# Editing a minibinder against a HAD-IB family hydrolase

The target was a HAD-IB family hydrolase from Alphaproteobacteria. Its binding site combined a largely hydrophobic helical stretch with loops bearing charged side chains.

Target sequence: MAGTAIFDLDLTLTRRGTWSRFVLRLNARRPLFWLQLPVMGVLALAYKLGIGSRRAVKEYGLSTLKWASRETLETAAEAFARDEVPDGLRTQVMQVLEALREDGTDLVLATASAELTAIPIARALGMTRVVATRLEWDANGHLTGRLLGENCYDTEKLKRLEVEDAREPFARPVSFYSDHVSDLPVMLWADQAIAVNPLAPMRRAALEHAISIVDWDAPPATMVE

Starting minibinder, 92 residues: MEIPLDFEFFRRLYEAAVDPDDRDELRRLFDELRDLIERTSDDVVFYIDFDGDGDRFEMTKKAALAYFDFLEALLSFDEDGDGSFFYFLDRL

All structures and effects on binding were computed with a model, not measured. Each variant was built on the best design so far, called the incumbent, and edits always refer to binder residues.

## 1. p.Leu89Phe

Leu89, in the binder's fourth helix, touched target Met40. The model said p.Leu89Phe left the interface about as strong, so the incumbent stayed. The ring also reached target Trp19, Ser20 and Val57, but the wider contact brought no evident benefit.

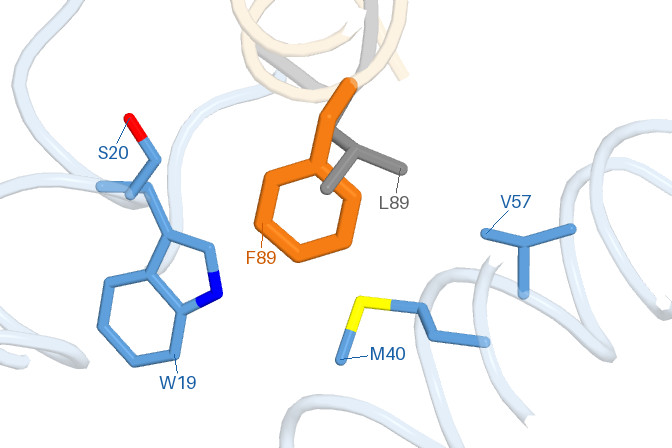
The p.Leu89Phe edit, with the old side chain gray, the new one orange, and target Trp19, Ser20, Met40 and Val57 blue. The close-ups each come from a single predicted structure, whose polar contacts are dashed; the text goes by what most predictions agree on, which may be fewer bonds.

## 2. p.Phe50Ile, p.Phe70Thr and p.Leu71Ala

Binder loop residue Phe50 lay against target Ala28 through Pro31 and Trp34. In helix 3, Phe70 and Leu71 met target Pro38 and Leu37, respectively. With these edits acquired, the complex was predicted to be far less stable, and they were dropped. The model could not place the binder reliably; shrinking three hydrophobic side chains together may have removed too much packing.

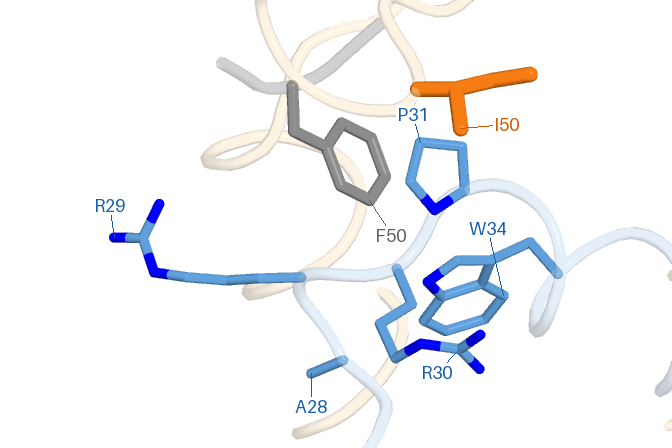
The p.Phe50Ile edit, overlaid on the earlier pose, beside target Ala28 through Pro31 and Trp34.

## 3. p.Glu38Arg and p.Ile48Met

Glu38, in binder helix 2, had no lasting target contact, while Ile48, in strand 2, touched target Pro31. The variant gave a large gain in predicted affinity and became the incumbent.

Met48 reached target Leu35 as well as Pro31, and binder Phe50 gained a backbone hydrogen bond to target Arg29. Flexible methionine may have fitted this hydrophobic patch better. Arg38 found no steady partner but made the acidic binder less negative, so either edit could have mattered.

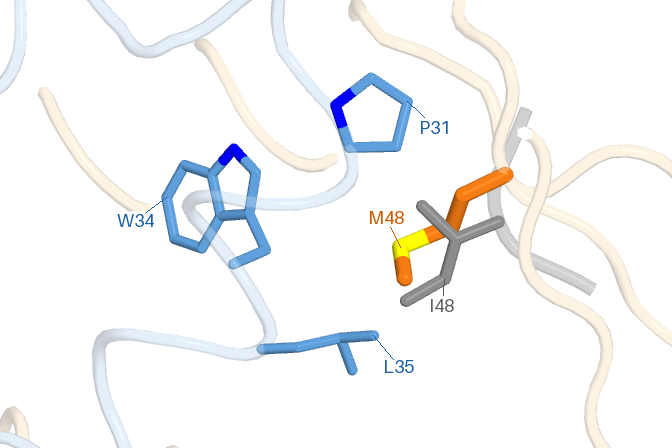
The p.Ile48Met edit beside target Pro31, Trp34 and Leu35.

## 4. p.Phe70Ile and p.Phe88Trp

Binder Phe70 rested on target Pro38, and Phe88, in helix 4, on target Ala44, Tyr47 and Lys48. These edits strongly disfavored predicted binding and were discarded. Ile70 only grazed its partner, Trp88 kept the same neighbors, and binder Phe50 lost its hydrogen bond and its contact with target Arg30. The altered shapes may have shifted how the binder sat.

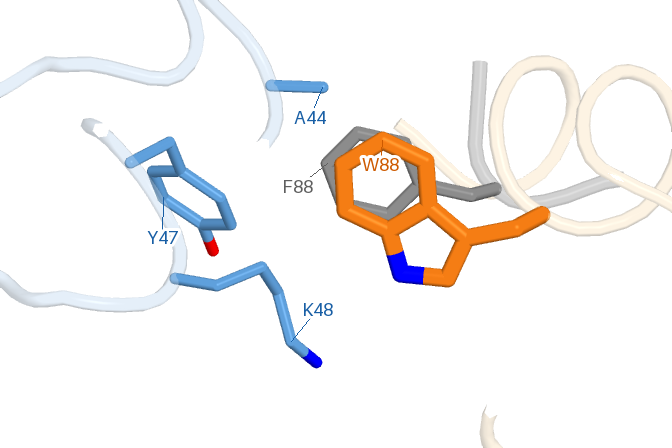
The p.Phe88Trp edit beside target Ala44, Tyr47 and Lys48.

## 5. p.Phe7Tyr, p.Arg11Met and p.Phe57Val

In binder helix 1, Phe7 touched target Ala28 and Arg29, while Arg11 had no steady partner. Phe57, in strand 3, covered target Pro31, Leu32 and Leu35. With these edits, the modelled binder held the target more firmly and became the incumbent.

Tyr7 kept the old contacts, Met11 reached target Leu24, and Val57 gave up target Leu32. Trading a charge for a hydrophobic side chain near leucine may have helped, though no edit was tested alone.

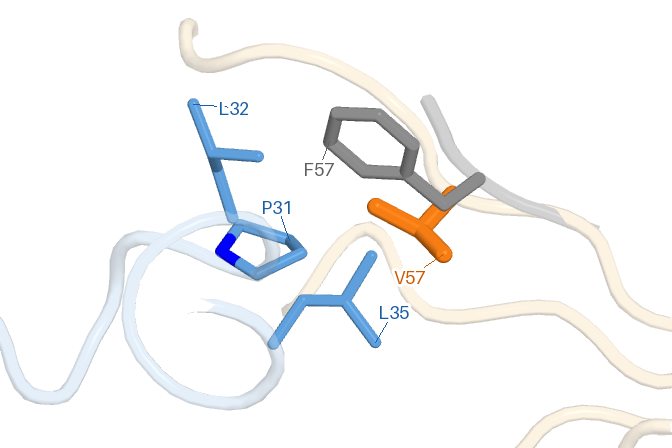
The p.Phe57Val edit beside target Pro31, Leu32 and Leu35.

## 6. p.Phe85Leu, p.Tyr87Val and p.Arg91Tyr

In binder helix 4, Phe85 touched target Met40 and Gly41, and Tyr87 touched target Leu11. Arg91 formed a salt bridge with target Asp179 and a hydrogen bond to the backbone of target Asp10. Relative to the incumbent, the variant was a far poorer predicted binder and was set aside.

Leu85 lost target Met40, Val87 made no steady contact, and Tyr91 offered Asp179 only a hydrogen bond. Lost packing and lost charge pairing were both plausible causes.

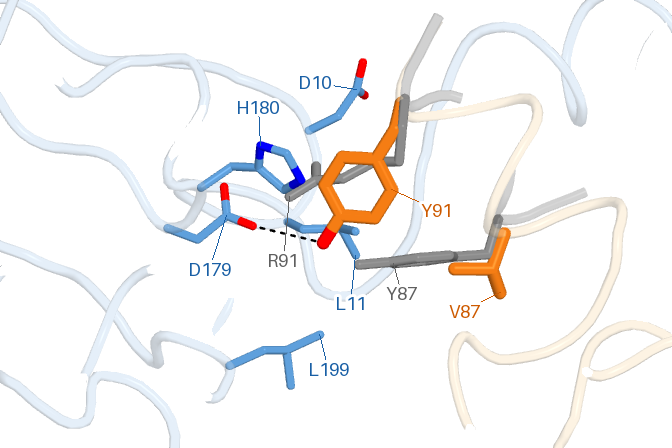
The p.Arg91Tyr and p.Tyr87Val edits beside target Asp10, Leu11, Asp179, His180 and Leu199.

## 7. p.Leu74Thr

Leu74, in binder helix 3, leaned on target Leu37. The model said p.Leu74Thr strengthened the interface, and the edit was carried forward. Thr74 sat against target Pro38 and Gly41, while binder Leu71 picked up target Leu37 and Pro38. A shorter side chain probably let the helices settle together near the glycine.

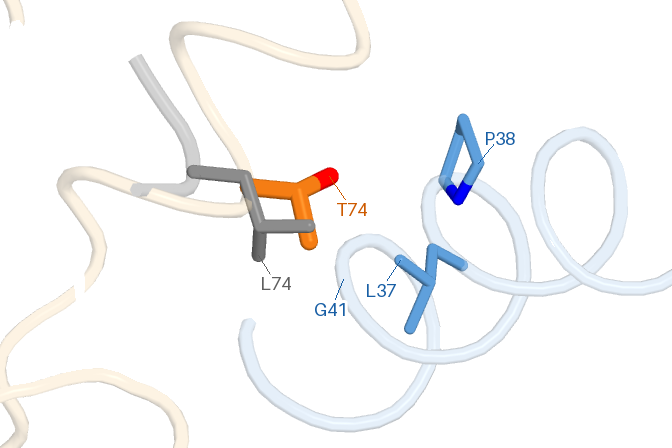
The p.Leu74Thr edit beside target Leu37, Pro38 and Gly41.

## 8. p.Asp55Glu, p.Phe70Ala and p.Phe77Met

In the binder's loops, Asp55 grazed target Pro31 and Phe77 touched target Ala44 and Lys48; Phe70 still met target Pro38. After these edits, the complex was expected to be about as stable as before, so the incumbent remained.

Glu55 formed a salt bridge with target Arg30, Ala70 retained Pro38, and Met77 moved to target Gly41 and Leu45. A ring at position 70 seemed dispensable, unless the other edits masked its loss.

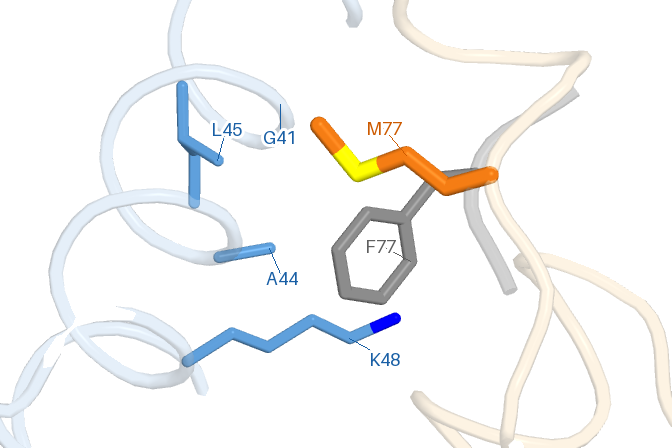
The p.Phe77Met edit beside target Gly41, Ala44, Leu45 and Lys48.

## 9. p.Asp51Glu and p.Asp55Glu

Binder loop residues Asp51 and Asp55 brushed target Arg29 and Pro31, respectively. Predicted affinity came out roughly level, and neither edit was kept. Glu51 had no steady partner, while Glu55 paired with target Arg30. Competition from water may have limited that salt bridge's value.

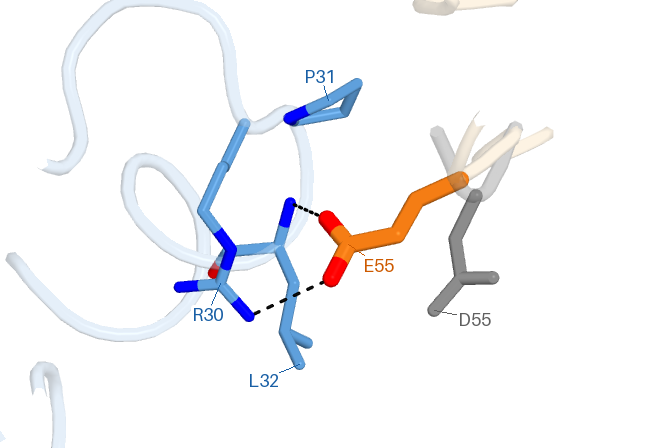
The p.Asp55Glu edit beside target Arg30, Pro31 and Leu32.

## 10. p.Val18Thr, p.Leu71Gln and p.Phe86Leu

Val18, in binder helix 1, grazed target Arg16. Leu71 lay on target Leu37 and Pro38, and Phe86, in helix 4, on target Ser20. Together the edits strongly disfavored computed binding and were dropped. All three new side chains made only glancing contact. Polar glutamine probably suited the hydrophobic patch poorly, though losing the ring at 86 could also have contributed.

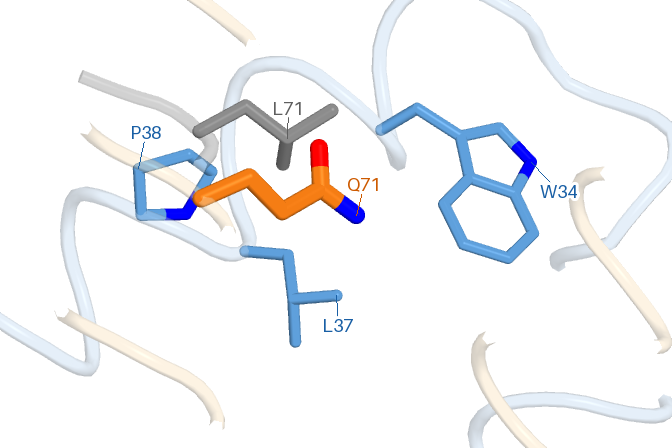
The p.Leu71Gln edit beside target Trp34, Leu37 and Pro38.

## 11. p.Asp53Asn and p.Asp55Glu

Binder loop residue Asp53 had no lasting contact, and Asp55 skimmed target Pro31. With both edits, the binder was predicted to hold the target about as firmly, and the incumbent stood. Asn53 merely brushed target Arg30, and Glu55 again formed its salt bridge without apparent reward.

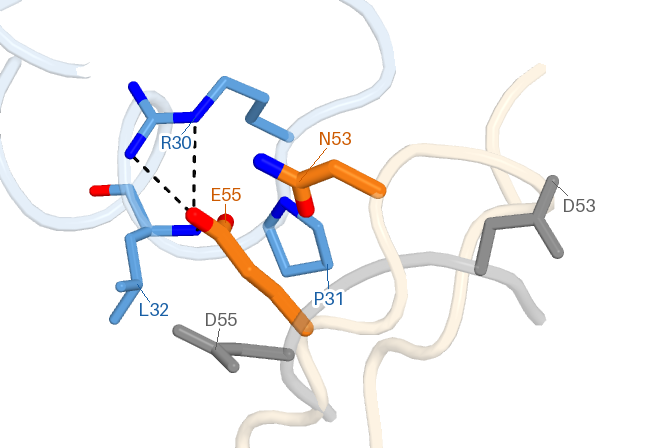
The p.Asp55Glu and p.Asp53Asn edits beside target Arg30, Pro31 and Leu32.

## 12. p.Asp55Glu, p.Phe77Met and p.Leu89Ile

Binder Asp55 grazed target Pro31, Phe77 met target Ala44 and Lys48, and Leu89 lightly touched target Ser20, Met40 and Val57. Against the incumbent, this was a roughly equivalent predicted binder and was not adopted. Glu55 paired with target Arg30, Met77 covered target Gly41, Ala44 and Leu45, and Ile89 met target Met40. The hydrophobic swaps probably provided comparable packing.

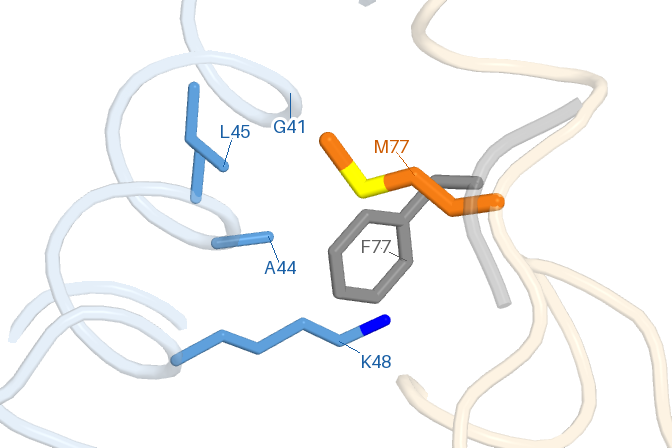
The p.Phe77Met edit among target Gly41, Ala44, Leu45 and Lys48.

## 13. p.Asp55Glu

Here only binder Asp55, with its faint contact to target Pro31, was changed. The model said the edit left interface strength essentially intact, and the incumbent stayed. Glu55 added packing, a salt bridge to target Arg30 and a hydrogen bond to the backbone of target Leu32. The cost of desolvating and ordering glutamate may have cancelled those gains.

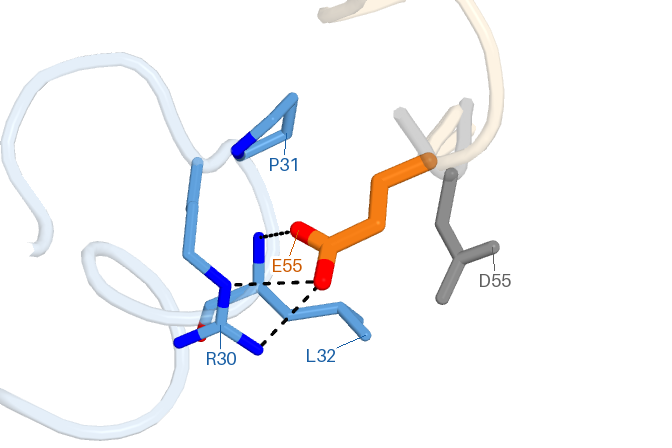
The p.Asp55Glu edit alone, beside target Arg30, Pro31 and Leu32.

## 14. p.Phe50Leu, p.Phe86Tyr and p.Phe88Trp

Binder Phe50 contacted target Arg29 through Pro31 and Trp34, Phe86 met target Ser20, and Phe88 met target Ala44 and Tyr47. Given these edits, the complex was predicted to be less stable, so they were discarded.

Leu50 lost target Arg30, Tyr86 made only faint contacts, and Trp88 added target Val57. Both variants carrying Trp88 fared worse, hinting at excess bulk, but neither isolated it.

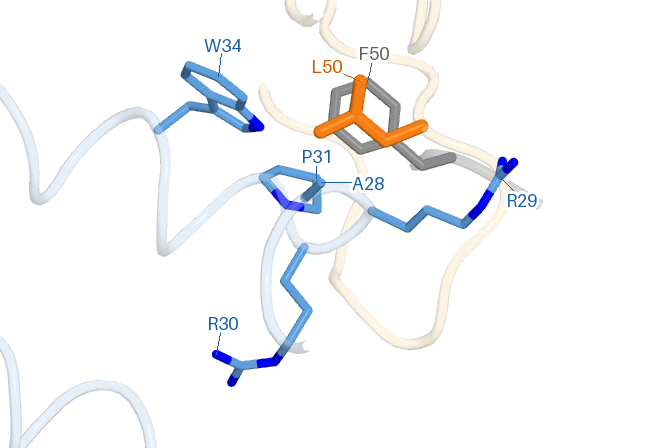
The p.Phe50Leu edit beside target Ala28 through Pro31 and Trp34.

## 15. p.Phe85Tyr and p.Arg91Lys

Binder Phe85 lay on target Met40 and Gly41, while Arg91 paired with target Asp179 and touched target Leu11 and His180. The edits disfavored predicted binding and were not kept. Lys91 bridged target Asp8 and Asp179 but lost Leu11, and Tyr85 only skimmed the surface. Preserving the charge apparently could not offset looser packing.

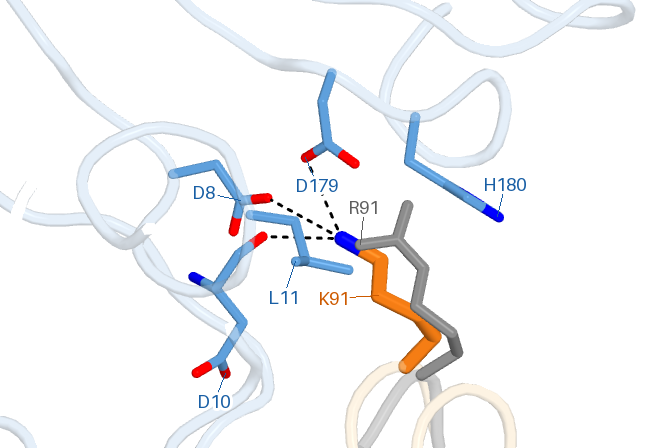
The p.Arg91Lys edit beside target Asp8, Asp10, Leu11, Asp179 and His180.

## 16. p.Asp51Glu and p.Tyr67Phe

Binder Asp51 brushed target Arg29. Tyr67, in helix 3, lay against target Trp34, Leu35 and Pro38 and hydrogen-bonded to the Trp34 backbone. With these edits, the modelled binder held on about as firmly, leaving the incumbent in place. Glu51 had no steady contact, and Phe67 kept the packing without the hydrogen bond, suggesting the hydroxyl was expendable.

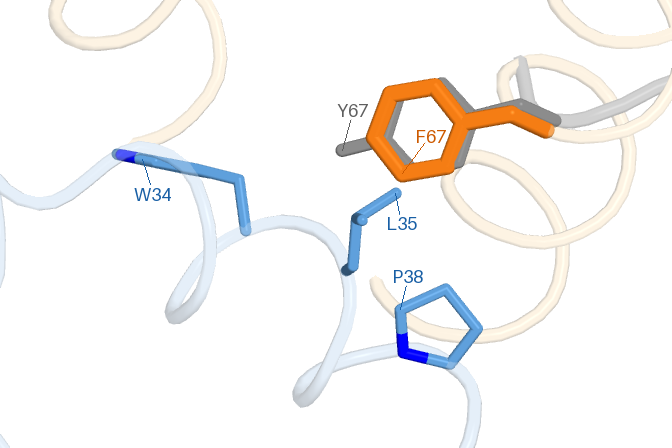
The p.Tyr67Phe edit beside target Trp34, Leu35 and Pro38.

## The resulting design

Variant 7 was the best overall, with far better predicted binding than the start. It carried p.Phe7Tyr, p.Arg11Met, p.Glu38Arg, p.Ile48Met, p.Phe57Val and p.Leu74Thr.

Final sequence: MEIPLDYEFFMRLYEAAVDPDDRDELRRLFDELRDLIRRTSDDVVFYMDFDGDGDRVEMTKKAALAYFDFLEATLSFDEDGDGSFFYFLDRL

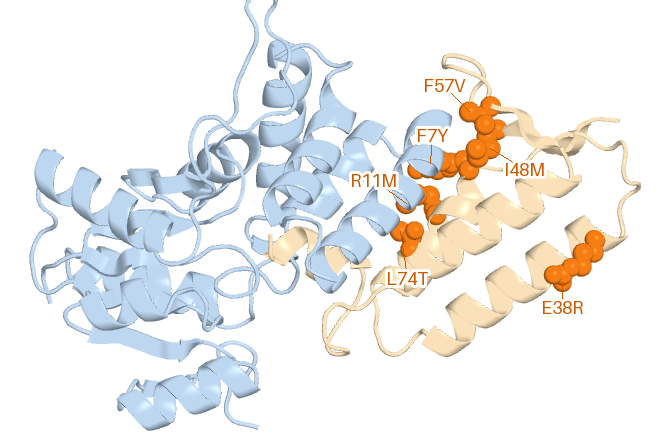
The final complex, with the target pale blue, the binder pale orange and changed side chains as orange spheres.

## What this target wanted

The predictions favored hydrophobic coverage of target Pro31 through Pro38 by binder Met48, Phe50, Val57, Leu71 and a ring at 67. Opposite target Gly41 they favored compact Thr74, the only edit shown to help on its own.

In helix 4, the favored designs kept aromatic residues at 85 through 88 and Arg91 against target Asp179. Binder Asp90 hydrogen-bonded to target Trp19 and Ser20, and the Leu92 backbone to target Arg54, Lys58 and Asn151, though neither position was varied.

Edits at binder positions 51, 53, 55, 77 and 89 made little predicted difference, even when they added contacts. The predictions argued against shrinking Phe50, making Leu71 small or polar, putting tryptophan at 88, or replacing Phe85, Phe86, Tyr87 or Arg91, although each of these warnings rested on edits made in combination.